The target is a CYTH domain-containing protein from Bilateria, and the sequence shown may be one domain of it. Its binding site combines strands, loops and a helix, with hydrophobic side chains bordered by charged ones.

Target sequence: MLRNVEIKAKVRNLDDIVSRAKKLSKSEGTWIKQDDVFFRVPQGRLKLRTFEDRTAELIFYDRPEGDGPKLSEYEKYTFPDGSKITSILTHALGVKGYVKKDRQLFMVGQTRVHIDHVEDLGNFMELEVST

Starting design, a 65-residue minibinder: ETKLELYASSGIKFTYEGKSDKEYAKKIIKVLKKYRKKSKDKDEKKALKLIIKTLHLLFDIKDDQ

Structure prediction before any mutation:
Amino acid sequence: MLRNVEIKAKVRNLDDIVSRAKKLSKSEGTWIKQDDVFFRVPQGRLKLRTFEDRTAELIFYDRPEGDGPKLSEYEKYTFPDGSKITSILTHALGVKGYVKKDRQLFMVGQTRVHIDHVEDLGNFMELEVST
Amino acid sequence: ETKLELYASSGIKFTYEGKSDKEYAKKIIKVLKKYRKKSKDKDEKKALKLIIKTLHLLFDIKDDQ
């Protein structure tokens, strides 16, 4: 079982943050396209994340409610091609929503720094540590 | 008016209004330190410490000045 501690923020000035992330990581960052489909489920959240190479990850997690940072525990299964499982789950469960993003990933020590350009929603920064 | 909204972890959503990302990041650091102090989960405390450190570095925020 994988666990995350993360914060997510909408950001105004990407250039400064990206410049500092490049310096801290000694990297230009890694670009990742993520196309998430969320399915209707009776408990928790179930999404299929599709990448540009057509690989996909089926991810289930149940996020505790309440104040303060929470550990995210999730279960993940990887598919070499997500098209069939997407069709099956869409027909069986229905789609709750979609999130499409272009992510620029920087590794700053053990912290994953994501700069996300989210279609129709704007730009976000996410800091994430998996435990 | 420009807004910076921060979310701490998957279960927390912060909404702030401010003039600069740096000033908003300072506010998030204060909230995260408070949560870290209250947390009884060793892994959560370690992860929060790392996130707080990364925020200081990303926004050029000094610890105790």

All structures and outcomes here are computed rather than measured, so every effect on binding is a prediction. Each round modifies the best design so far, and substitutions carry forward only where stated.

## Round 1

Serine 20 changes to glycine and tyrosine 35 to arginine. Ser20 grazes target Arg12, and Tyr35 rests against target Pro69. Predicted binding is essentially unchanged. The binder shifts, Gly20 and Arg35 make only glancing contacts, and hydrogen bonds to target Arg12 and Asn13 disappear without evident cost.

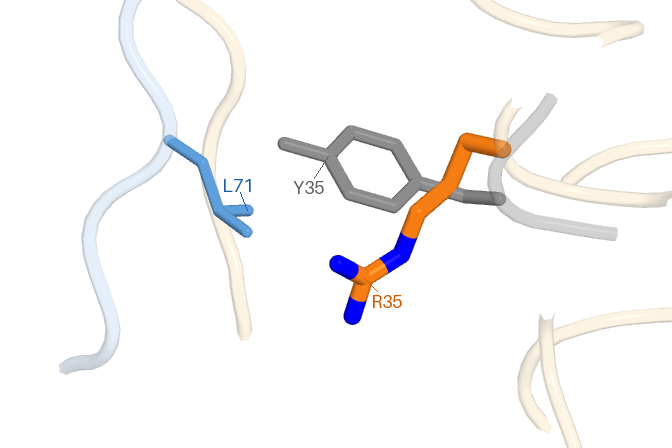
Tyrosine 35 to arginine beside target Leu71, with the old binder overlaid on the new pose, the old side chain gray, the new one orange and the target blue. The close-ups each come from a single predicted structure, whose polar contacts are dashed; the text counts only contacts that most of the models share.

## Round 2

The substitution is aspartate 21 to asparagine, in the second helix. Asp21 touches target Arg12 and hydrogen-bonds to the backbone of target Asn13. Predicted binding is stronger, and Asn21 carries forward. Asn21 bonds to both residues' backbones, while binder Glu5 gains a salt bridge with target Lys76. The benefit may owe as much to such distant adjustments as to the amide itself.

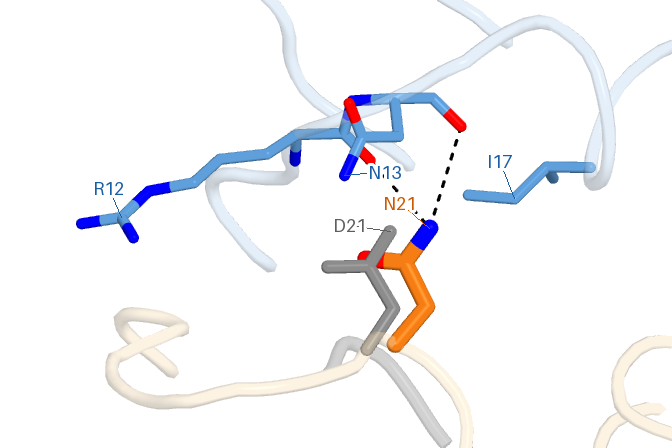
Aspartate 21 to asparagine, with target Arg12, Asn13 and Ile17.

## Round 3

In the first helix, tyrosine 7 changes to lysine. Tyr7 contacts target Leu2, Tyr74 and Lys76, hydrogen-bonding to the last two. Predicted binding weakens. Lys7 still reaches target Leu2 and Tyr74 but loses both bonds, suggesting that a flexible, charged chain replaces the ring poorly.

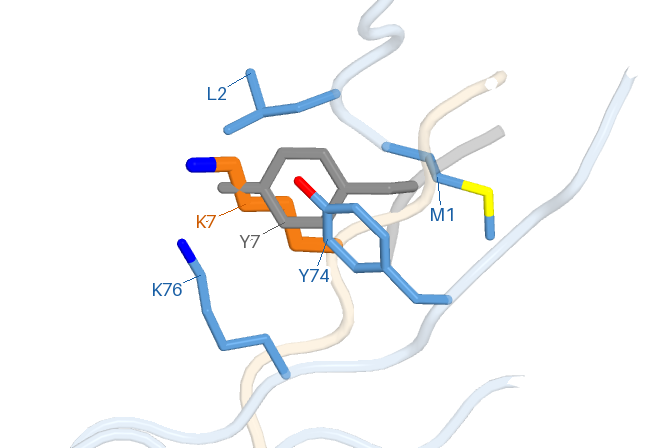
Tyrosine 7 to lysine, with target Met1, Leu2, Tyr74 and Lys76.

## Round 4

This round combines isoleucine 12 to histidine, asparagine 21 to aspartate and leucine 57 to isoleucine. Ile12 pairs its backbone with target Glu6 and Lys8, Asn21 bonds to target Arg12 and Asn13, and Leu57 contacts target Arg20 and Leu24. Predicted binding is far weaker. In a shifted pose, His12 has no stable contact, Asp21 retains the bonds, and Ile57 loses target Arg20. Lost strand pairing is a plausible cause, though no substitution is isolated.

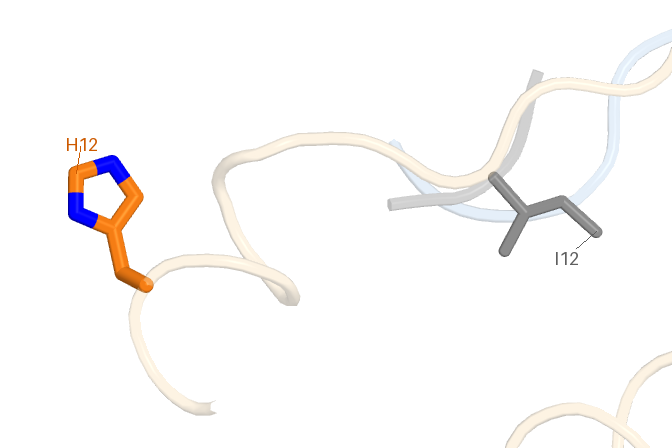
Isoleucine 12 to histidine, with the old binder overlaid on the new pose and no target residue close enough to draw.

## Round 5

Leucine 6 changes to valine, as does tyrosine 35. Leu6 contacts target Met1, Leu2 and Glu75, and Tyr35 lies against target Pro69. Predicted binding holds level. Val6 only brushes the target, while Val35 preserves the proline contact, which apparently needs no aromatic ring.

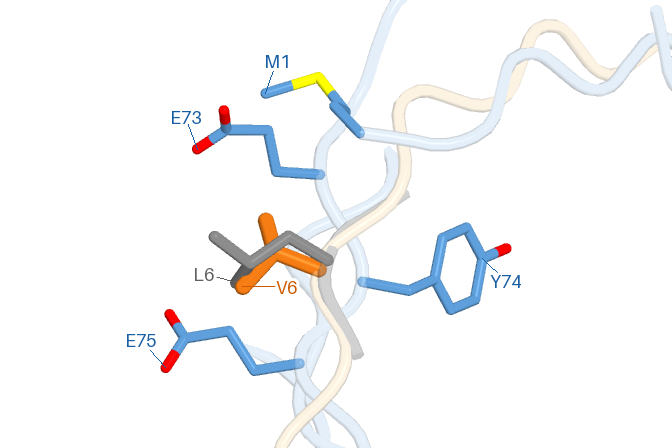
Leucine 6 to valine, with target Met1, Glu73, Tyr74 and Glu75.

## Round 6

Alanine 8 to aspartate accompanies isoleucine 51 to threonine. Ala8 contacts target Met1, Leu2 and Asn4, while Ile51, in the third helix, sits among target Val5, Ile7, Leu127 and Val129. The result is far weaker predicted binding. The binder moves, Asp8 finds no lasting partner, and Thr51 loses both valines. A smaller, polar residue probably suits this hydrophobic patch poorly, but either substitution could be responsible.

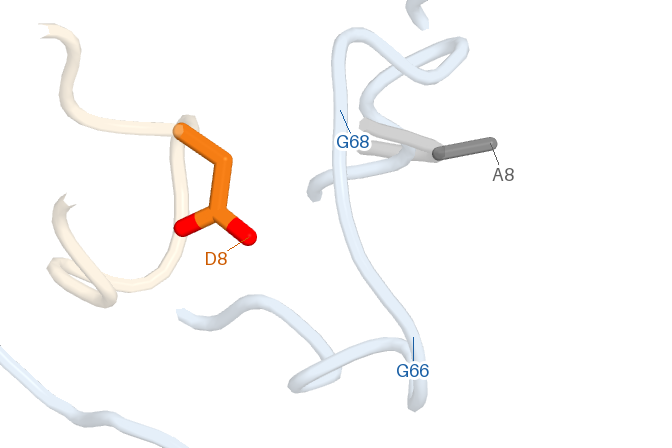
Alanine 8 to aspartate near target Gly66 and Gly68, with the old binder overlaid on the new pose.

## Round 7

Leucine 55, which touches target Leu127 from the third helix, changes to phenylalanine. Predicted binding is weaker. Phe55 reaches target Ile7, Met125 and Leu127, but the pose shifts and binder Glu5 loses its bonds to target Lys76. The bulkier ring may fit only at the expense of contacts elsewhere.

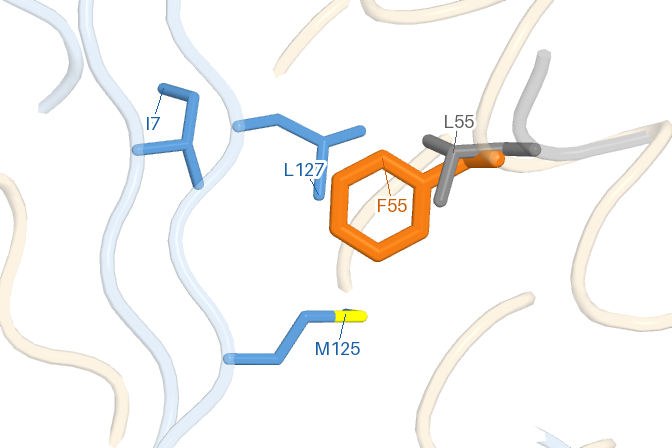
Leucine 55 to phenylalanine, with target Ile7, Met125 and Leu127.

## Round 8

The substitutions are alanine 8 to serine and aspartate 43 to glutamate. Ala8 lies along the target's N-terminus, and Asp43 skims target Arg3 and Thr131. Little changes in predicted binding. Ser8 makes no consistent contact, while the longer Glu43 settles against target Thr131. These effects may be small or may cancel.

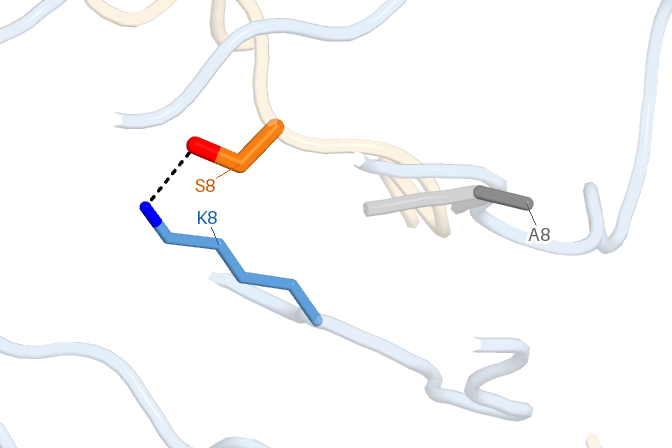
Alanine 8 to serine near target Lys8, with the old binder overlaid on the new pose.

## Round 9

Serine 9 changes to aspartate and isoleucine 12 to tyrosine. Ser9, in the first helix, contacts target Ser72 and Tyr74. Ile12, in the following loop, touches target Ile7 and Pro69 and pairs with the backbone of target Glu6 and Lys8. Predicted binding is stronger, and both substitutions carry forward.

In a new pose, Asp9 forms a salt bridge with target Lys47 and a hydrogen bond with target Tyr61, despite the like charge of target Glu6 nearby. Tyr12 keeps the backbone pairing and lies against target Gly68 and Pro69. Binder Glu5 loses target Lys76, but binder Glu1 gains salt bridges with target Arg45, Arg63 and Lys96. Better charge matching may contribute, although neither substitution can be credited alone.

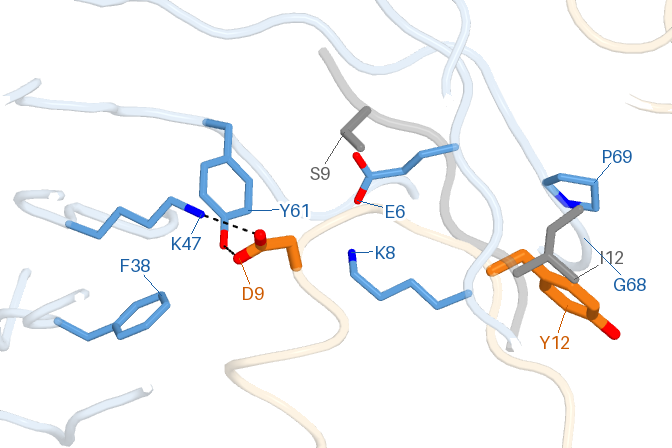
Serine 9 to aspartate and isoleucine 12 to tyrosine near target Glu6, Lys8, Lys47, Tyr61 and Pro69, with the old binder overlaid on the new pose.

## Round 10

Glutamate 1 to glutamine is paired with tyrosine 35 to arginine. Glu1 holds the salt bridges just described, and Tyr35 covers target Asp67, Gly68 and Pro69. Predicted binding stays about the same. Gln1 disengages, while Arg35 hydrogen-bonds to the backbone of target Pro69. New salt bridges from binder Lys3 and Glu5 may compensate for those lost.

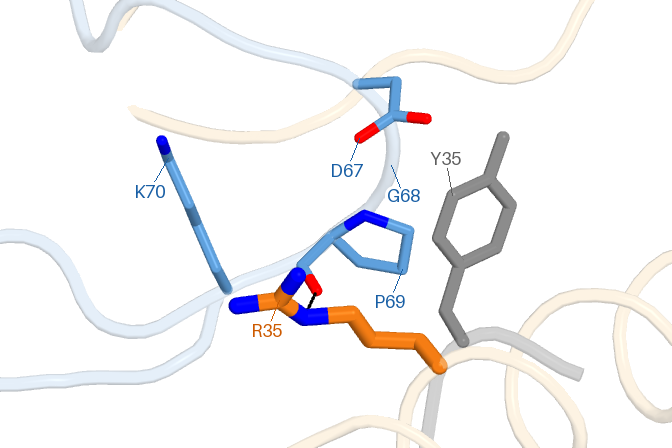
Tyrosine 35 to arginine, with target Asp67 through Lys70.

## Round 11

Tyrosine 7 changes to glutamate and tyrosine 16 to lysine. Tyr7 now nestles among target residues including Val99, Val118, Leu121 and Phe124, and hydrogen-bonds to target Asp116. Tyr16 touches target Val11 and Arg12. The pair weakens predicted binding. Glu7 gains salt bridges with target Lys8 and Lys101 but loses hydrophobic contacts and sits near the negative Asp116, while Lys16 comes away from the target. Losing either ring could explain the decline.

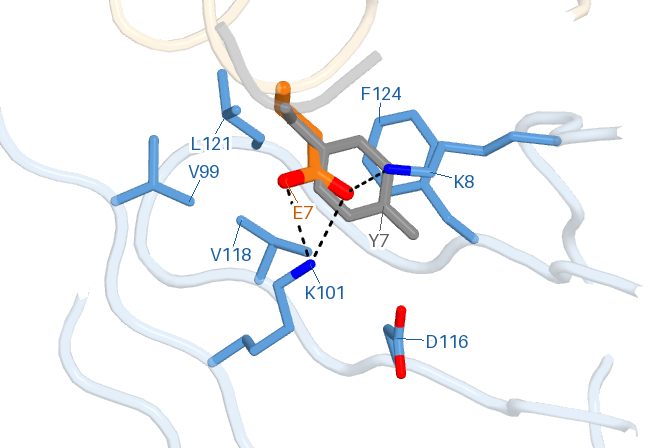
Tyrosine 7 to glutamate, with target Lys8, Val99, Lys101, Asp116 and Phe124.

## Round 12

Asparagine 21 changes to aspartate alone. Asn21 bonds to the backbones of target Arg12 and Asn13 and also contacts target Asp16 and Ile17. Predicted binding is comparable. Asp21 retains the bonds to those backbones, which may be why either residue serves in this pose.

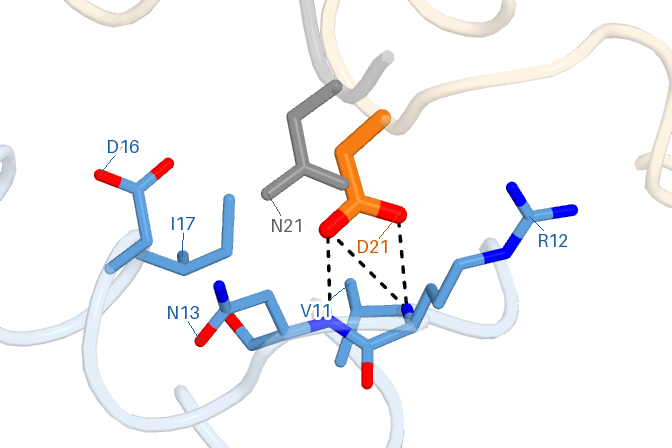
Asparagine 21 to aspartate, with target Val11, Arg12, Asn13, Asp16 and Ile17.

## Round 13

This round joins lysine 13 to methionine, asparagine 21 to aspartate and tyrosine 24 to phenylalanine. Lys13, in a loop, grazes target Lys8, and Asn21 holds the target's Arg12 loop. Tyr24, in the second helix, touches target Ala9 and bonds to the backbone of target Lys10. Predicted binding strengthens, and all three carry forward.

Met13 rests against target Lys8 and Phe124, Asp21 keeps the bonds to the loop's backbone, and Phe24 retains only target Ala9. Replacing a positive charge beside a target lysine with a hydrophobic chain plausibly helps. Asp21 alone makes no clear difference in round 12, but the contributions of Met13 and Phe24 cannot be separated.

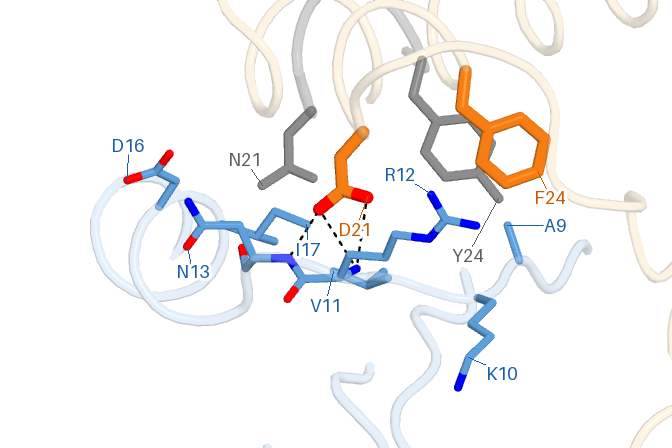
Asparagine 21 to aspartate and tyrosine 24 to phenylalanine, with target Ala9 through Asn13, Asp16 and Ile17.

## Round 14

The substitutions, all at loop positions, are glycine 11 to tryptophan, tyrosine 16 to glutamate and glycine 18 to tyrosine. Gly11 skims target Glu6, Lys8 and Arg63. Tyr16 lies against target Lys10 and Arg12, and Gly18 brushes the latter. Predicted binding becomes far weaker. Trp11 reaches target Ile7, Gly68 and Pro69, and the Tyr18 backbone bonds to target Arg12, but Glu16 scarcely engages. Binder Ser10 also loses its hydrogen bond to target Lys8. Replacing flexible glycines may strain the loop, and removing the Tyr16 ring may also be costly.

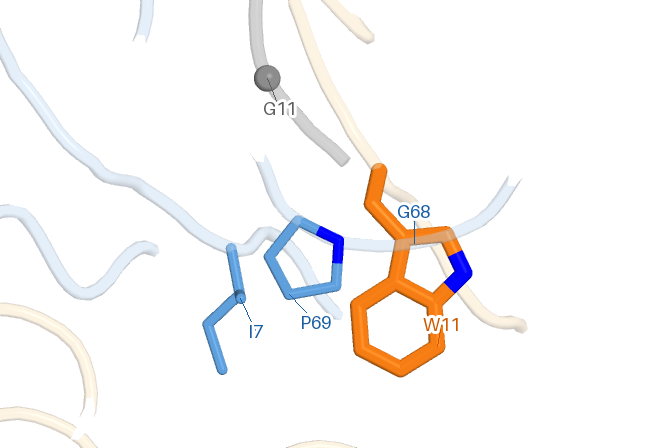
Glycine 11 to tryptophan near target Ile7, Gly68 and Pro69, with the old binder overlaid on the new pose.

## Round 15

In the third helix, lysine 46 changes to arginine and leucine 58 to isoleucine. Lys46 grazes target Gln110, while Leu58 fits among target Ile17, Ala21, Leu24, Val113 and Leu127. Predicted binding shows no clear change. Arg46 stays peripheral, and Ile58 keeps only target Ile17 and Val113. The contacts do not explain why this loss is tolerated.

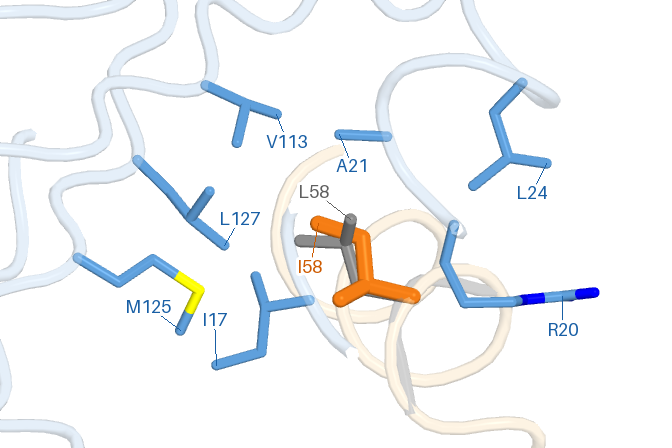
Leucine 58 to isoleucine, with target Ile17, Ala21, Leu24, Val113 and Leu127.

## Round 16

Tyrosine 35, which lies against target Gly68 and Pro69, changes to arginine alone. Predicted binding remains similar. Arg35 only brushes target Pro69 and Lys70, but binder Phe14 and Val31 now meet the proline and may compensate.

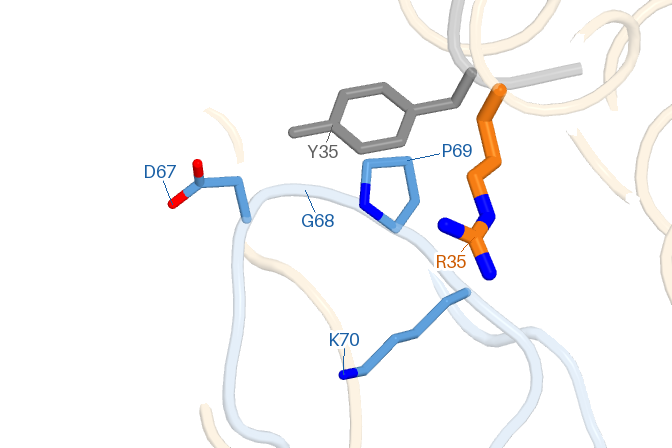
Tyrosine 35 to arginine, with target Asp67, Gly68, Pro69 and Lys70.

## The best design and what the target favors

The round 13 design is the best overall, with a confidently modeled interface and far stronger predicted binding than the start. It differs from the start at Asp9, Tyr12, Met13 and Phe24.

Final sequence: ETKLELYADSGYMFTYEGKSDKEFAKKIIKVLKKYRKKSKDKDEKKALKLIIKTLHLLFDIKDDQ

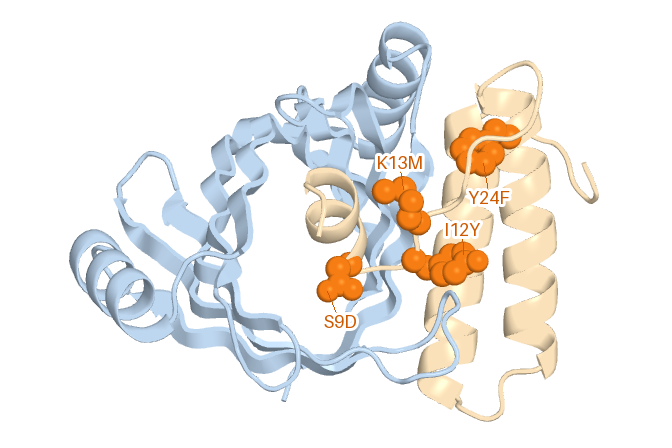
The final complex, with the target pale blue, the binder pale orange and side chains that differ from the start as orange spheres.

The predictions favor a hydrophobic helix face, with binder Ile51, Leu55, Leu58 and Phe59 covering the patch around target Ile7, Ile17, Met125 and Leu127. Binder Tyr12 and Phe14 pair their backbones with the target strand at Glu6 and Lys8, with hydrophobic Met13 between them. Binder Tyr7 supplies both a ring for hydrophobic contact and a hydrogen bond to target Asp116. Acidic Asp9, favored together with Tyr12, meets the basic region around target Arg45, and either aspartate or asparagine at binder position 21 holds the target's Arg12 loop. Binder position 35 tolerates varied side chains.

The predictions argue against a charged residue at binder position 7 and phenylalanine at 55. Less certainly, because these substitutions come in combinations, they also disfavor histidine at 12, aspartate at 8, a polar residue at 51, charge at 16 and bulky replacements for Gly11 and Gly18.